The target was a transcriptional repressor from Actinomycetes, or possibly one domain of it.

Target sequence: MVSTDWKTDLRQRGYRLTPQRQLVLEAVETLEHATPDDILGEVRRTASGVNISTVYRTLELLEELGLVSHAHLGHGAPTYHLADRHHHLHLVCRDCGEVIEADVAVAAEFTAKLRADFGFETDMKHFAIFGRCERCGKEAPSSAGPAASAPGDPGARDT

Starting minibinder sequence: PSEIERRMARIRRALREGKEDPDRYKLEVKYLARLGNEEAREILEIFEEGNRRFARAESADDEEEEIERLRRRLQRYARNR

Predicted structure:
């Protein structure tokens, strides 16, 4: 599915294509992994009177329609990106901030184990894994690449 | 109080004061509702109705009107809690 059909899909579902809604969706496409404030800045390049409330509400509408999704890539506001046919897991480099989109299937054994061992249902659509990307990892001894596994079991913490 | 209760109290205070756009809290409200918090579920329902009204807006003026309507409803709800 290519994103070029999303405008037609919106109209076919009976929603109005206000100028603000189109600008917000285009900003999400352009910026990739942008916070609502980032999106507001981009939209205001064209429509200087748009306020943050319009951005938040439009993002909610677009997410309800399946056109965008959000992720928590840190402790701040969520970031938004175009929805793909496949759900993505976000790998965030702590050194350079690069975001790598991986198929959630990469974590299938991990999520199944959490469900089995703790009864925990993991929400991978809003979950990020933090580590070091390959580029940043090449500045260290290269004899072992970064492992795809999470940090060790939770019992490694003190007090 | 529990972590969930502390988060909800913070949100309720913010909604009551009305200093921030309530949509900044919606994702956290959604999360707390998923965790079983009843107040969060009630607030989420108010958001969802406001979203349905916003979705049917046909102009920037109508969108702004629905945003303000939602803000007032959330503030009134938080005042009564």
């Amino acid at each position: 599915m290519v994103s070029t059909d999303w405008k037609t899909d919106l109209r076919q579902r009976g929603y109005r294509l206000t100028p603000q809604r189109q600008l917000v969706l285009e900003a999400v496409e352009t910026l990739e992994h942008a916070t609502p404030d980032d999106i507001l800045g981009e939209v205001r390049r064209t429509a200087s009177g748009v306020n943050i409330s319009t951005v938040y509400r439009t993002l909610e509408l677009l997410e309800e329609l399946g056109l965008v999704s959000h992720a928590h890539l840190g402790h701040g506001a969520p970031t938004y990106h175009l929805a793909d046919r496949h759900h993505h897991l976000h790998l965030v480099c702590r050194d350079c901030g690069e975001v790598i989109e991986a198929d959630v299937a990469v974590a299938a054994e991990f999520t199944a184990k959490l469900r089995a061992d703790f009864g925990f249902e993991t929400d991978m659509k809003h979950f990020a894994i933090f580590g070091r990307c390959e580029r940043c990892g090449k500045e260290a001894p290269s004899s072992a690449g970064p492992a795809a596994s999470a940090p060790g079991d939770p019992g490694a913490r003190d007090t | 109080p529990s972590e969930i209760e502390r988060r909800m109290a913070r949100i309720r205070r913010a909604l009551r004061e009305g200093k921030e756009d309530p949509d900044r809290y919606k994702l956290e409200v959604k999360y707390l509702a998923r965790l079983g918090n009843e107040e969060a579920r009630e607030i989420l329902e108010i958001f969802e109705e406001g979203n349905r009204r916003f979705a049917r807006a046909e102009s920037a003026d109508d969108e702004e009107e629905e945003i303000e309507r939602l803000r007032r409803r959330l503030q009134r709800y938080a005042r009564n809690r």

Every structure and outcome here reflects a computed prediction of the interface, not a laboratory measurement.

## Variant 1: L27Y

L27, in the binder's helix 2, rested against the target's P78. With tyrosine in its place the modelled interface improved, and L27Y became the incumbent. Y27 kept the proline contact, while binder D23 gained a hydrogen bond to target S53. The larger ring may have seated helix 2 more favorably.

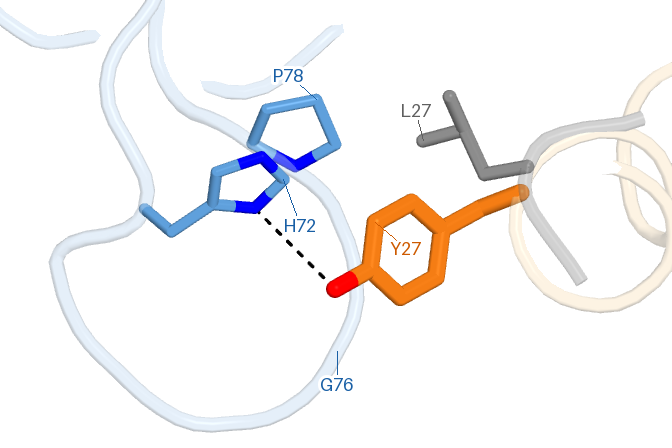
L27Y near target H72, G76 and P78, with the old binder laid onto the new pose, the old side chain gray, the new one orange and target residues blue. Here and below, any dashes link polar atoms that lie close in one sampled model; the text counts only contacts that most of the models share.

## Variant 2: E66D

E66D shortened an acidic side chain in binder helix 4 that had no consistent contact with the target. The variant scored below the incumbent. It could not be placed reliably on the target, so its contacts offered no explanation.

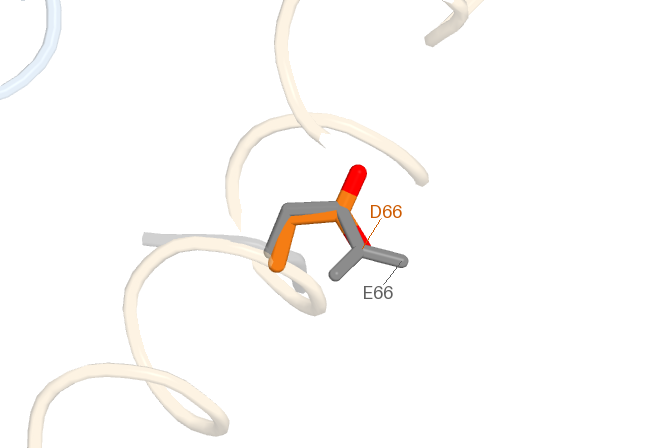
E66D, with no target residue near enough to be drawn.

## Variant 3: Y27F, R56Y, A57E

Before these substitutions, binder Y27 lay against target P78, R56 in helix 3 against target Y15, and the loop residue A57 grazed target R16 and R21. Computed binding went down. F27 packed against target H70, H72 and P78, but Y56 gave up target Y15 and, like E57, only brushed the surface. Binder N51 also lost its hydrogen bond to target R57. These losses may have outweighed the added packing, though no single substitution could be blamed.

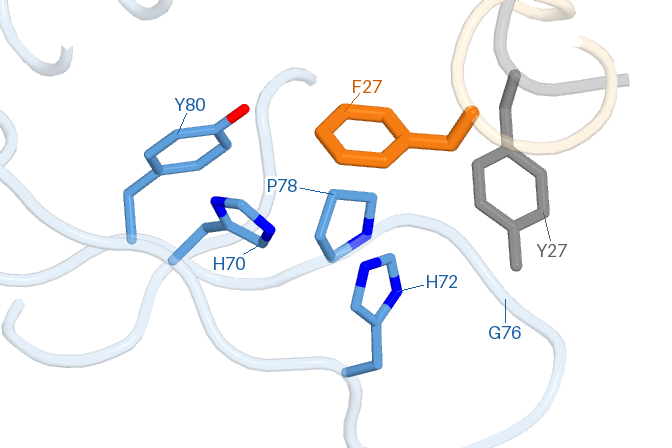
Y27F beside target H70, H72, G76, P78 and Y80.

## Variant 4: D21A, D23Y, E58R

The binder's loop residue D21 touched target I52 and hydrogen-bonded to target S53. D23, in helix 2, bonded to the same serine, lay against target Y56 and formed a salt bridge with target R57, while E58, in another loop, leaned on target R16. Replacing all three made the modelled interface deteriorate sharply, and no dependable pose emerged. Removing acids and adding a positive charge probably suited this arginine-rich surface poorly.

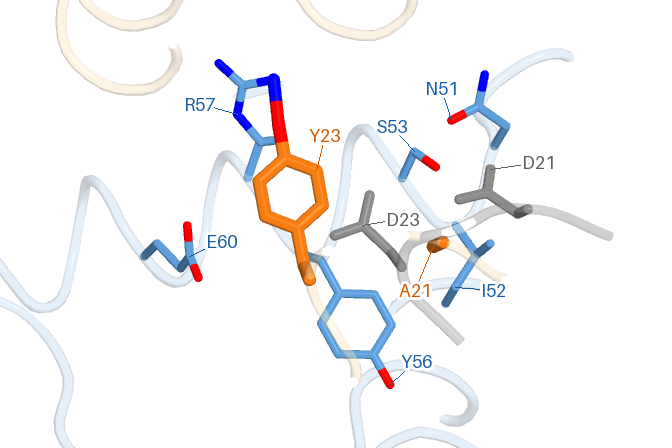
D23Y and D21A with target N51, I52, S53, Y56, R57 and E60.

## Variant 5: R24L, A57H, L70F

In the incumbent, R24 of helix 2 formed a salt bridge with target D37, A57 skimmed target R16 and R21, and L70 of helix 4 lay against target R57. The combination was predicted to be harmful. Its placement was uncertain, but leucine cannot pair with an aspartate, making the loss of that salt bridge one plausible cause.

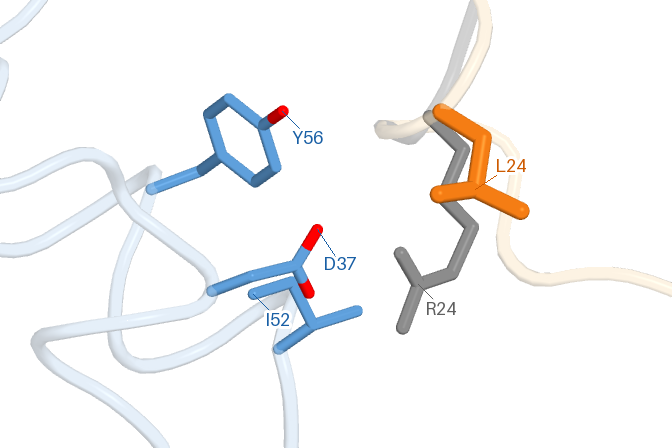
R24L near target D37, I52 and Y56, with the variant laid onto the earlier design's pose.

## Variant 6: F47W, A55V, E58W

In binder helix 3, F47 made glancing contact with target R57, and A55 sat against target Y15 while its backbone hydrogen-bonded to target R21. Binder E58 touched target R16. With all three enlarged, the variant scored far below the incumbent and had no convincing pose. The extra bulk may have prevented the end of helix 3 from approaching closely, although the individual effects were not separated.

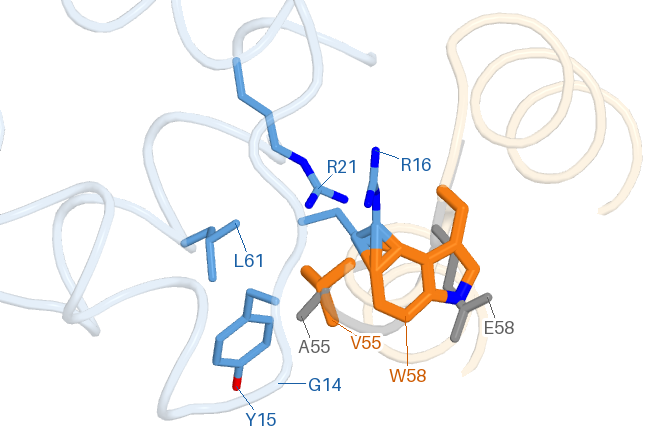
A55V and E58W among target G14, Y15, R16, R21 and L61.

## Variant 7: I67N

I67, in binder helix 4, packed against target S53 and T54. Asparagine there was predicted to be harmless, scoring about level with the incumbent, and was not carried forward. N67 hydrogen-bonded to target T54 and touched target S53 and R57, and binder E64 gained a hydrogen bond to target N51. The polar bonds perhaps just repaid the loss of hydrophobic burial.

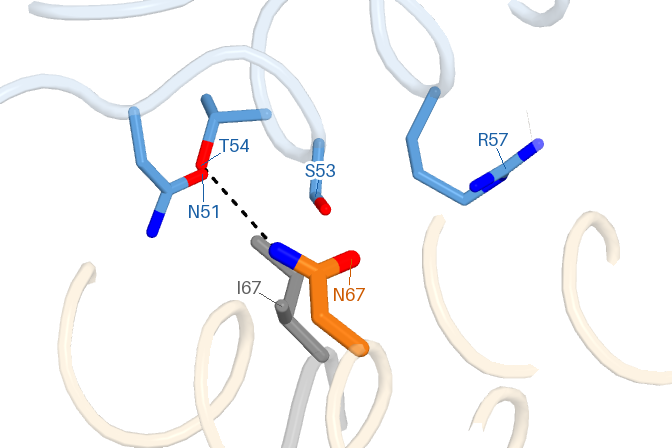
I67N with target N51, S53, T54 and R57.

## Variant 8: L70Q

L70Q put an amide where binder helix 4 had presented a leucine to target R57. The modelled interface deteriorated. Q70 hydrogen-bonded to that arginine in place of the packing contact. A hydrogen bond that competes with water may have been worth less than nonpolar cover for the arginine's long side chain.

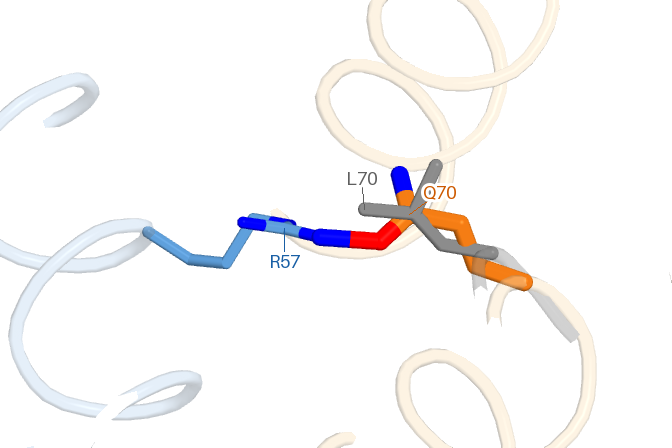
L70Q next to target R57.

## Variant 9: R24L, K26D, F54D

Binder R24 paired with target D37, and K26, also in helix 2, paired with target E60 while sitting near the like charge of target R57. F54, in helix 3, lay against that arginine and made a backbone hydrogen bond to target R21. Computed binding went down steeply, and the prediction settled on no reliable arrangement. Giving up the charge pairs and an aromatic surface together probably removed too much support.

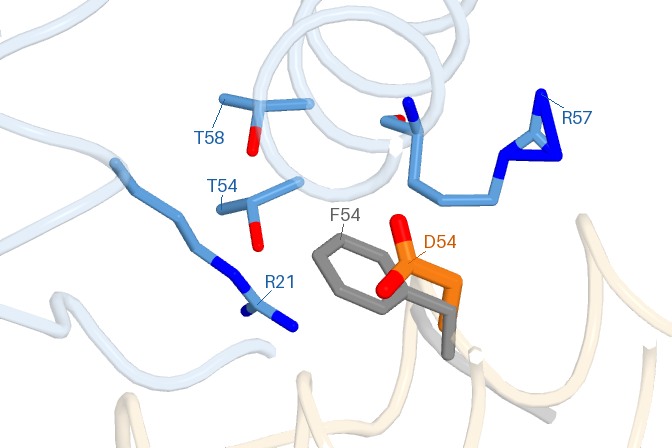
F54D near target R21, T54, R57 and T58, with the variant laid onto the earlier design's pose.

## Variant 10: S59P

S59, in the binder loop leading into helix 4, only just reached target T18. Proline was predicted to be harmful. P59 had no consistent target contact, although binder A57 gained a backbone hydrogen bond to target R21. The contacts did not explain the result; proline may have restricted the loop unfavorably.

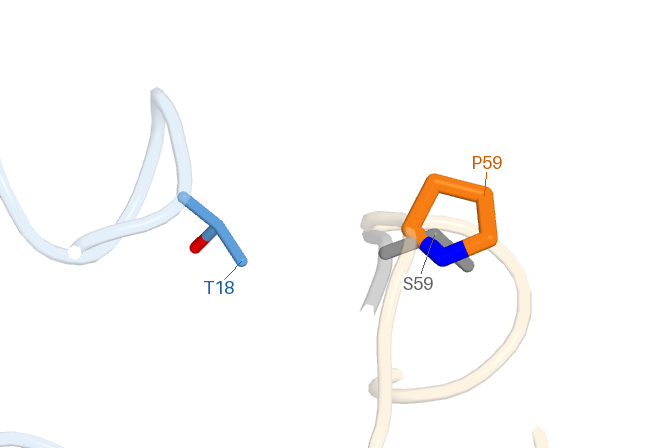
S59P near target T18.

## Variant 11: K26H, E66D, I67N

Binder K26 had been paired with target E60 and close to target R57, E66 had lacked a steady partner, and I67 had rested on target S53 and T54. Together the substitutions scored above the incumbent, and all three were carried forward alongside L27Y.

H26 packed against target E60, without lysine's like-charge approach to the arginine. D66 made a salt bridge and a backbone hydrogen bond to target R57, and N67 hydrogen-bonded to target N51, T54 and R57. The backbone of binder G50 also bonded to that arginine, while binder D23 exchanged its salt bridge to it for packing. Since E66D alone had scored lower and I67N alone about level, the gain may have come from a cooperative rearrangement around target R57. K26H was never tested alone, so its share remained unknown.

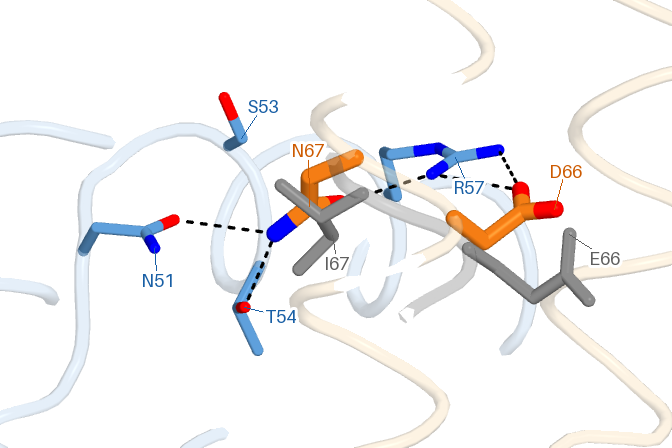
I67N and E66D with target N51, S53, T54 and R57.

## Variant 12: E28G, A55V, A57N

E28, in binder helix 2, had no regular target partner. Binder A55 nestled against target Y15 and L61 with its backbone bonded to target R21, and A57 lightly touched target R16, T18 and R21. The modelled interface deteriorated greatly, leaving no trustworthy pose. Glycine may have destabilized helix 2, or the branched valine may have crowded a tight site. A55V had also appeared in variant 6, but neither variant isolated it.

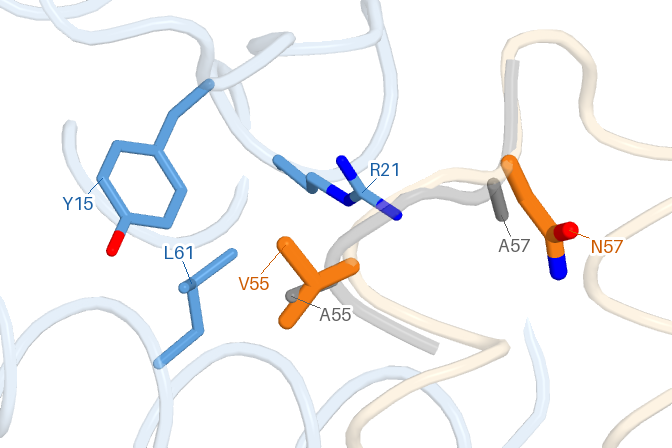
A55V and A57N beside target Y15, R21 and L61.

## Variant 13: E63F

E63, in binder helix 4, touched and hydrogen-bonded to target T18 and formed a salt bridge with target R21. Phenylalanine was predicted to be very harmful. The ring packed against target T18, Q20 and R21 but could make neither polar interaction. Binder A55 also lost its packing with target Y15 and L61, as did binder E58 with target R16, suggesting that the glutamate had helped position this whole region.

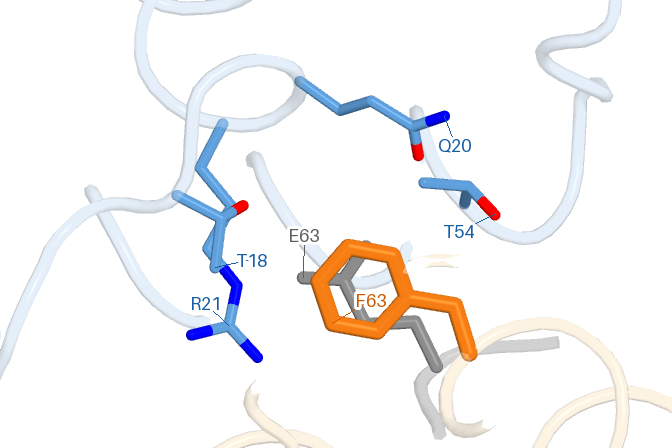
E63F with target T18, Q20, R21 and T54.

## Variant 14: R24I

In the incumbent, R24 both paired with target D37 and lay along target Y56. Isoleucine sent computed binding down by a wide margin. I24 kept the tyrosine contact but lost the salt bridge, which pointed to the arginine's charge and reach as its important features.

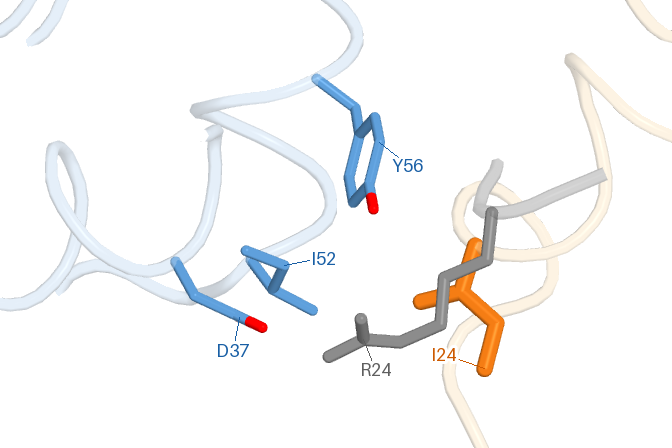
R24I near target D37, I52 and Y56.

## Variant 15: N51Y

The binder's N51, in helix 3, hydrogen-bonded to target R57. The tyrosine variant scored far below the incumbent. Y51 packed against target R57 and E60, but the arginine lost its backbone bond from binder G50 and its salt bridge with binder D66, pairing again with binder D23. The bulky ring probably disturbed the polar network around it.

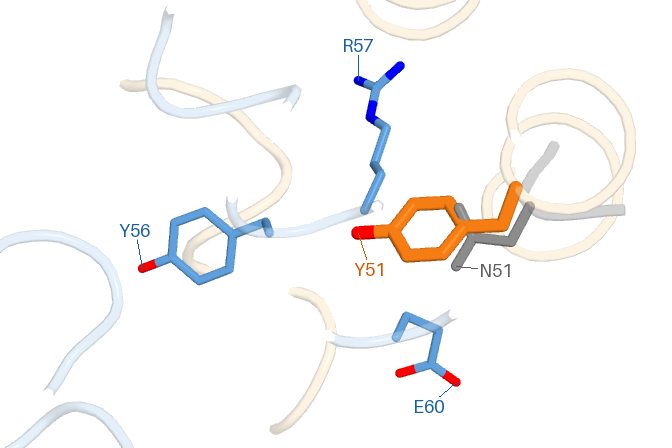
Binder N51Y with target Y56, R57 and E60.

## Variant 16: R24Y

R24Y placed an aromatic ring at the binder position that had engaged target D37 and Y56. The substitution was predicted to be strongly harmful. Y24 lost both contacts and touched target I52 instead, and binder G50 and D66 lost their backbone bonds to target R57. As with leucine and isoleucine, the inability to pair with the target's aspartate was a likely cause.

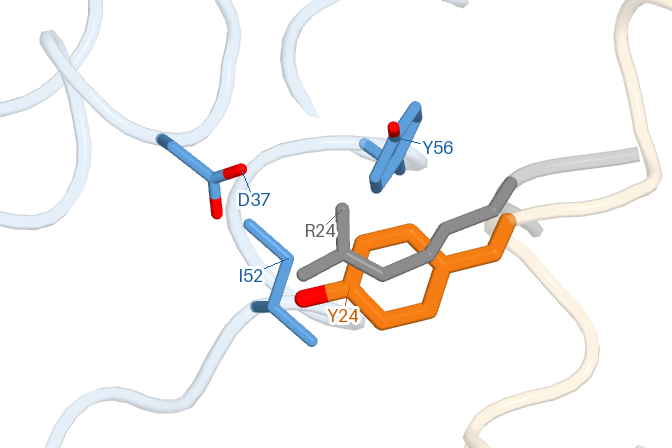
R24Y beside target D37, I52 and Y56.

## Variant 17: D21S

D21, in the binder loop before helix 2, touched target I52 and S53 and hydrogen-bonded to the latter. With serine, computed binding went up, and the variant became the incumbent. S21 kept the hydrogen bond but shed the packing, so no new contact accounted for the gain. A small neutral side chain may have supplied the bond without the cost of partly burying a charge.

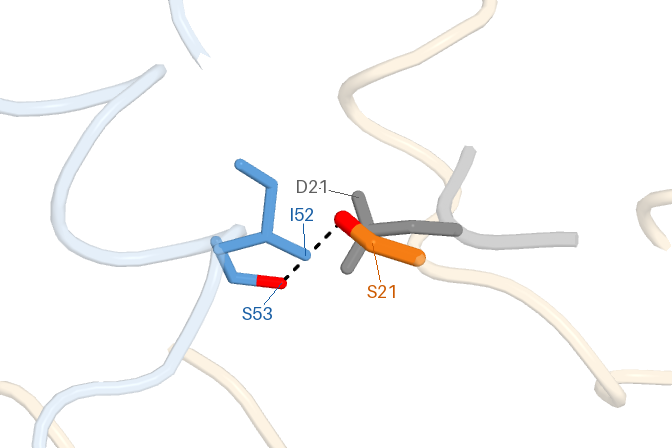
D21S with target I52 and S53.

## The resulting design

The best design overall was variant 17, which carried D21S, K26H, L27Y, E66D and I67N. It scored far above the starting design, and its interface was predicted with confidence.

Final sequence: PSEIERRMARIRRALREGKESPDRYHYEVKYLARLGNEEAREILEIFEEGNRRFARAESADDEEEDNERLRRRLQRYARNR

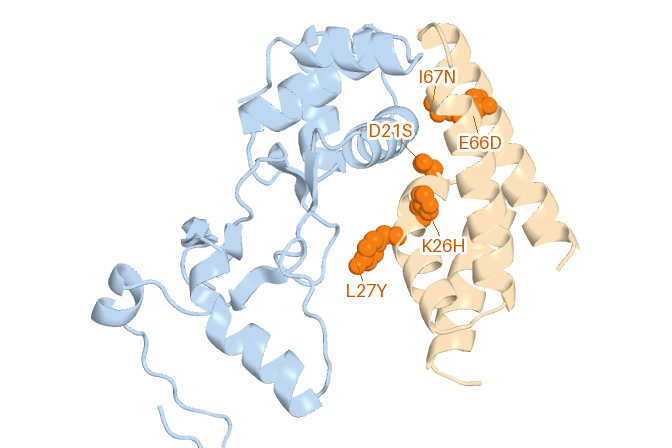
The whole final complex, with the target pale blue, the binder pale orange and the side chains that differ from the start as orange spheres.

## What the predictions favored

The modelled interface centered on target R57. The predictions favored surrounding it with compact polar groups, namely binder N51, D66, N67 and the G50 backbone, backed by packing from binder D23, F54 and L70. D66 and N67 were favored only as part of a set with H26.

Elsewhere, the predictions called for a long positive side chain at binder position 24, facing target D37, and an acid at position 63, facing target T18 and R21. Small hydrogen-bonding residues at binder positions 21 and 23 suited target S53. Tyrosine was preferred to leucine at position 27, and in the final model it packed against and hydrogen-bonded to target H72, while binder H26 and K30 engaged target E60. A small residue at binder position 55 appeared to suit target Y15 and L61, though that evidence came only from combined substitutions.

The predictions argued against replacing binder R24 or E63 with hydrophobic or aromatic residues, putting a large ring at position 51, exchanging L70 for a polar amide, or introducing proline at position 59. Where a substitution broke the salt bridge to target D37 or R21, new packing did not make up for it.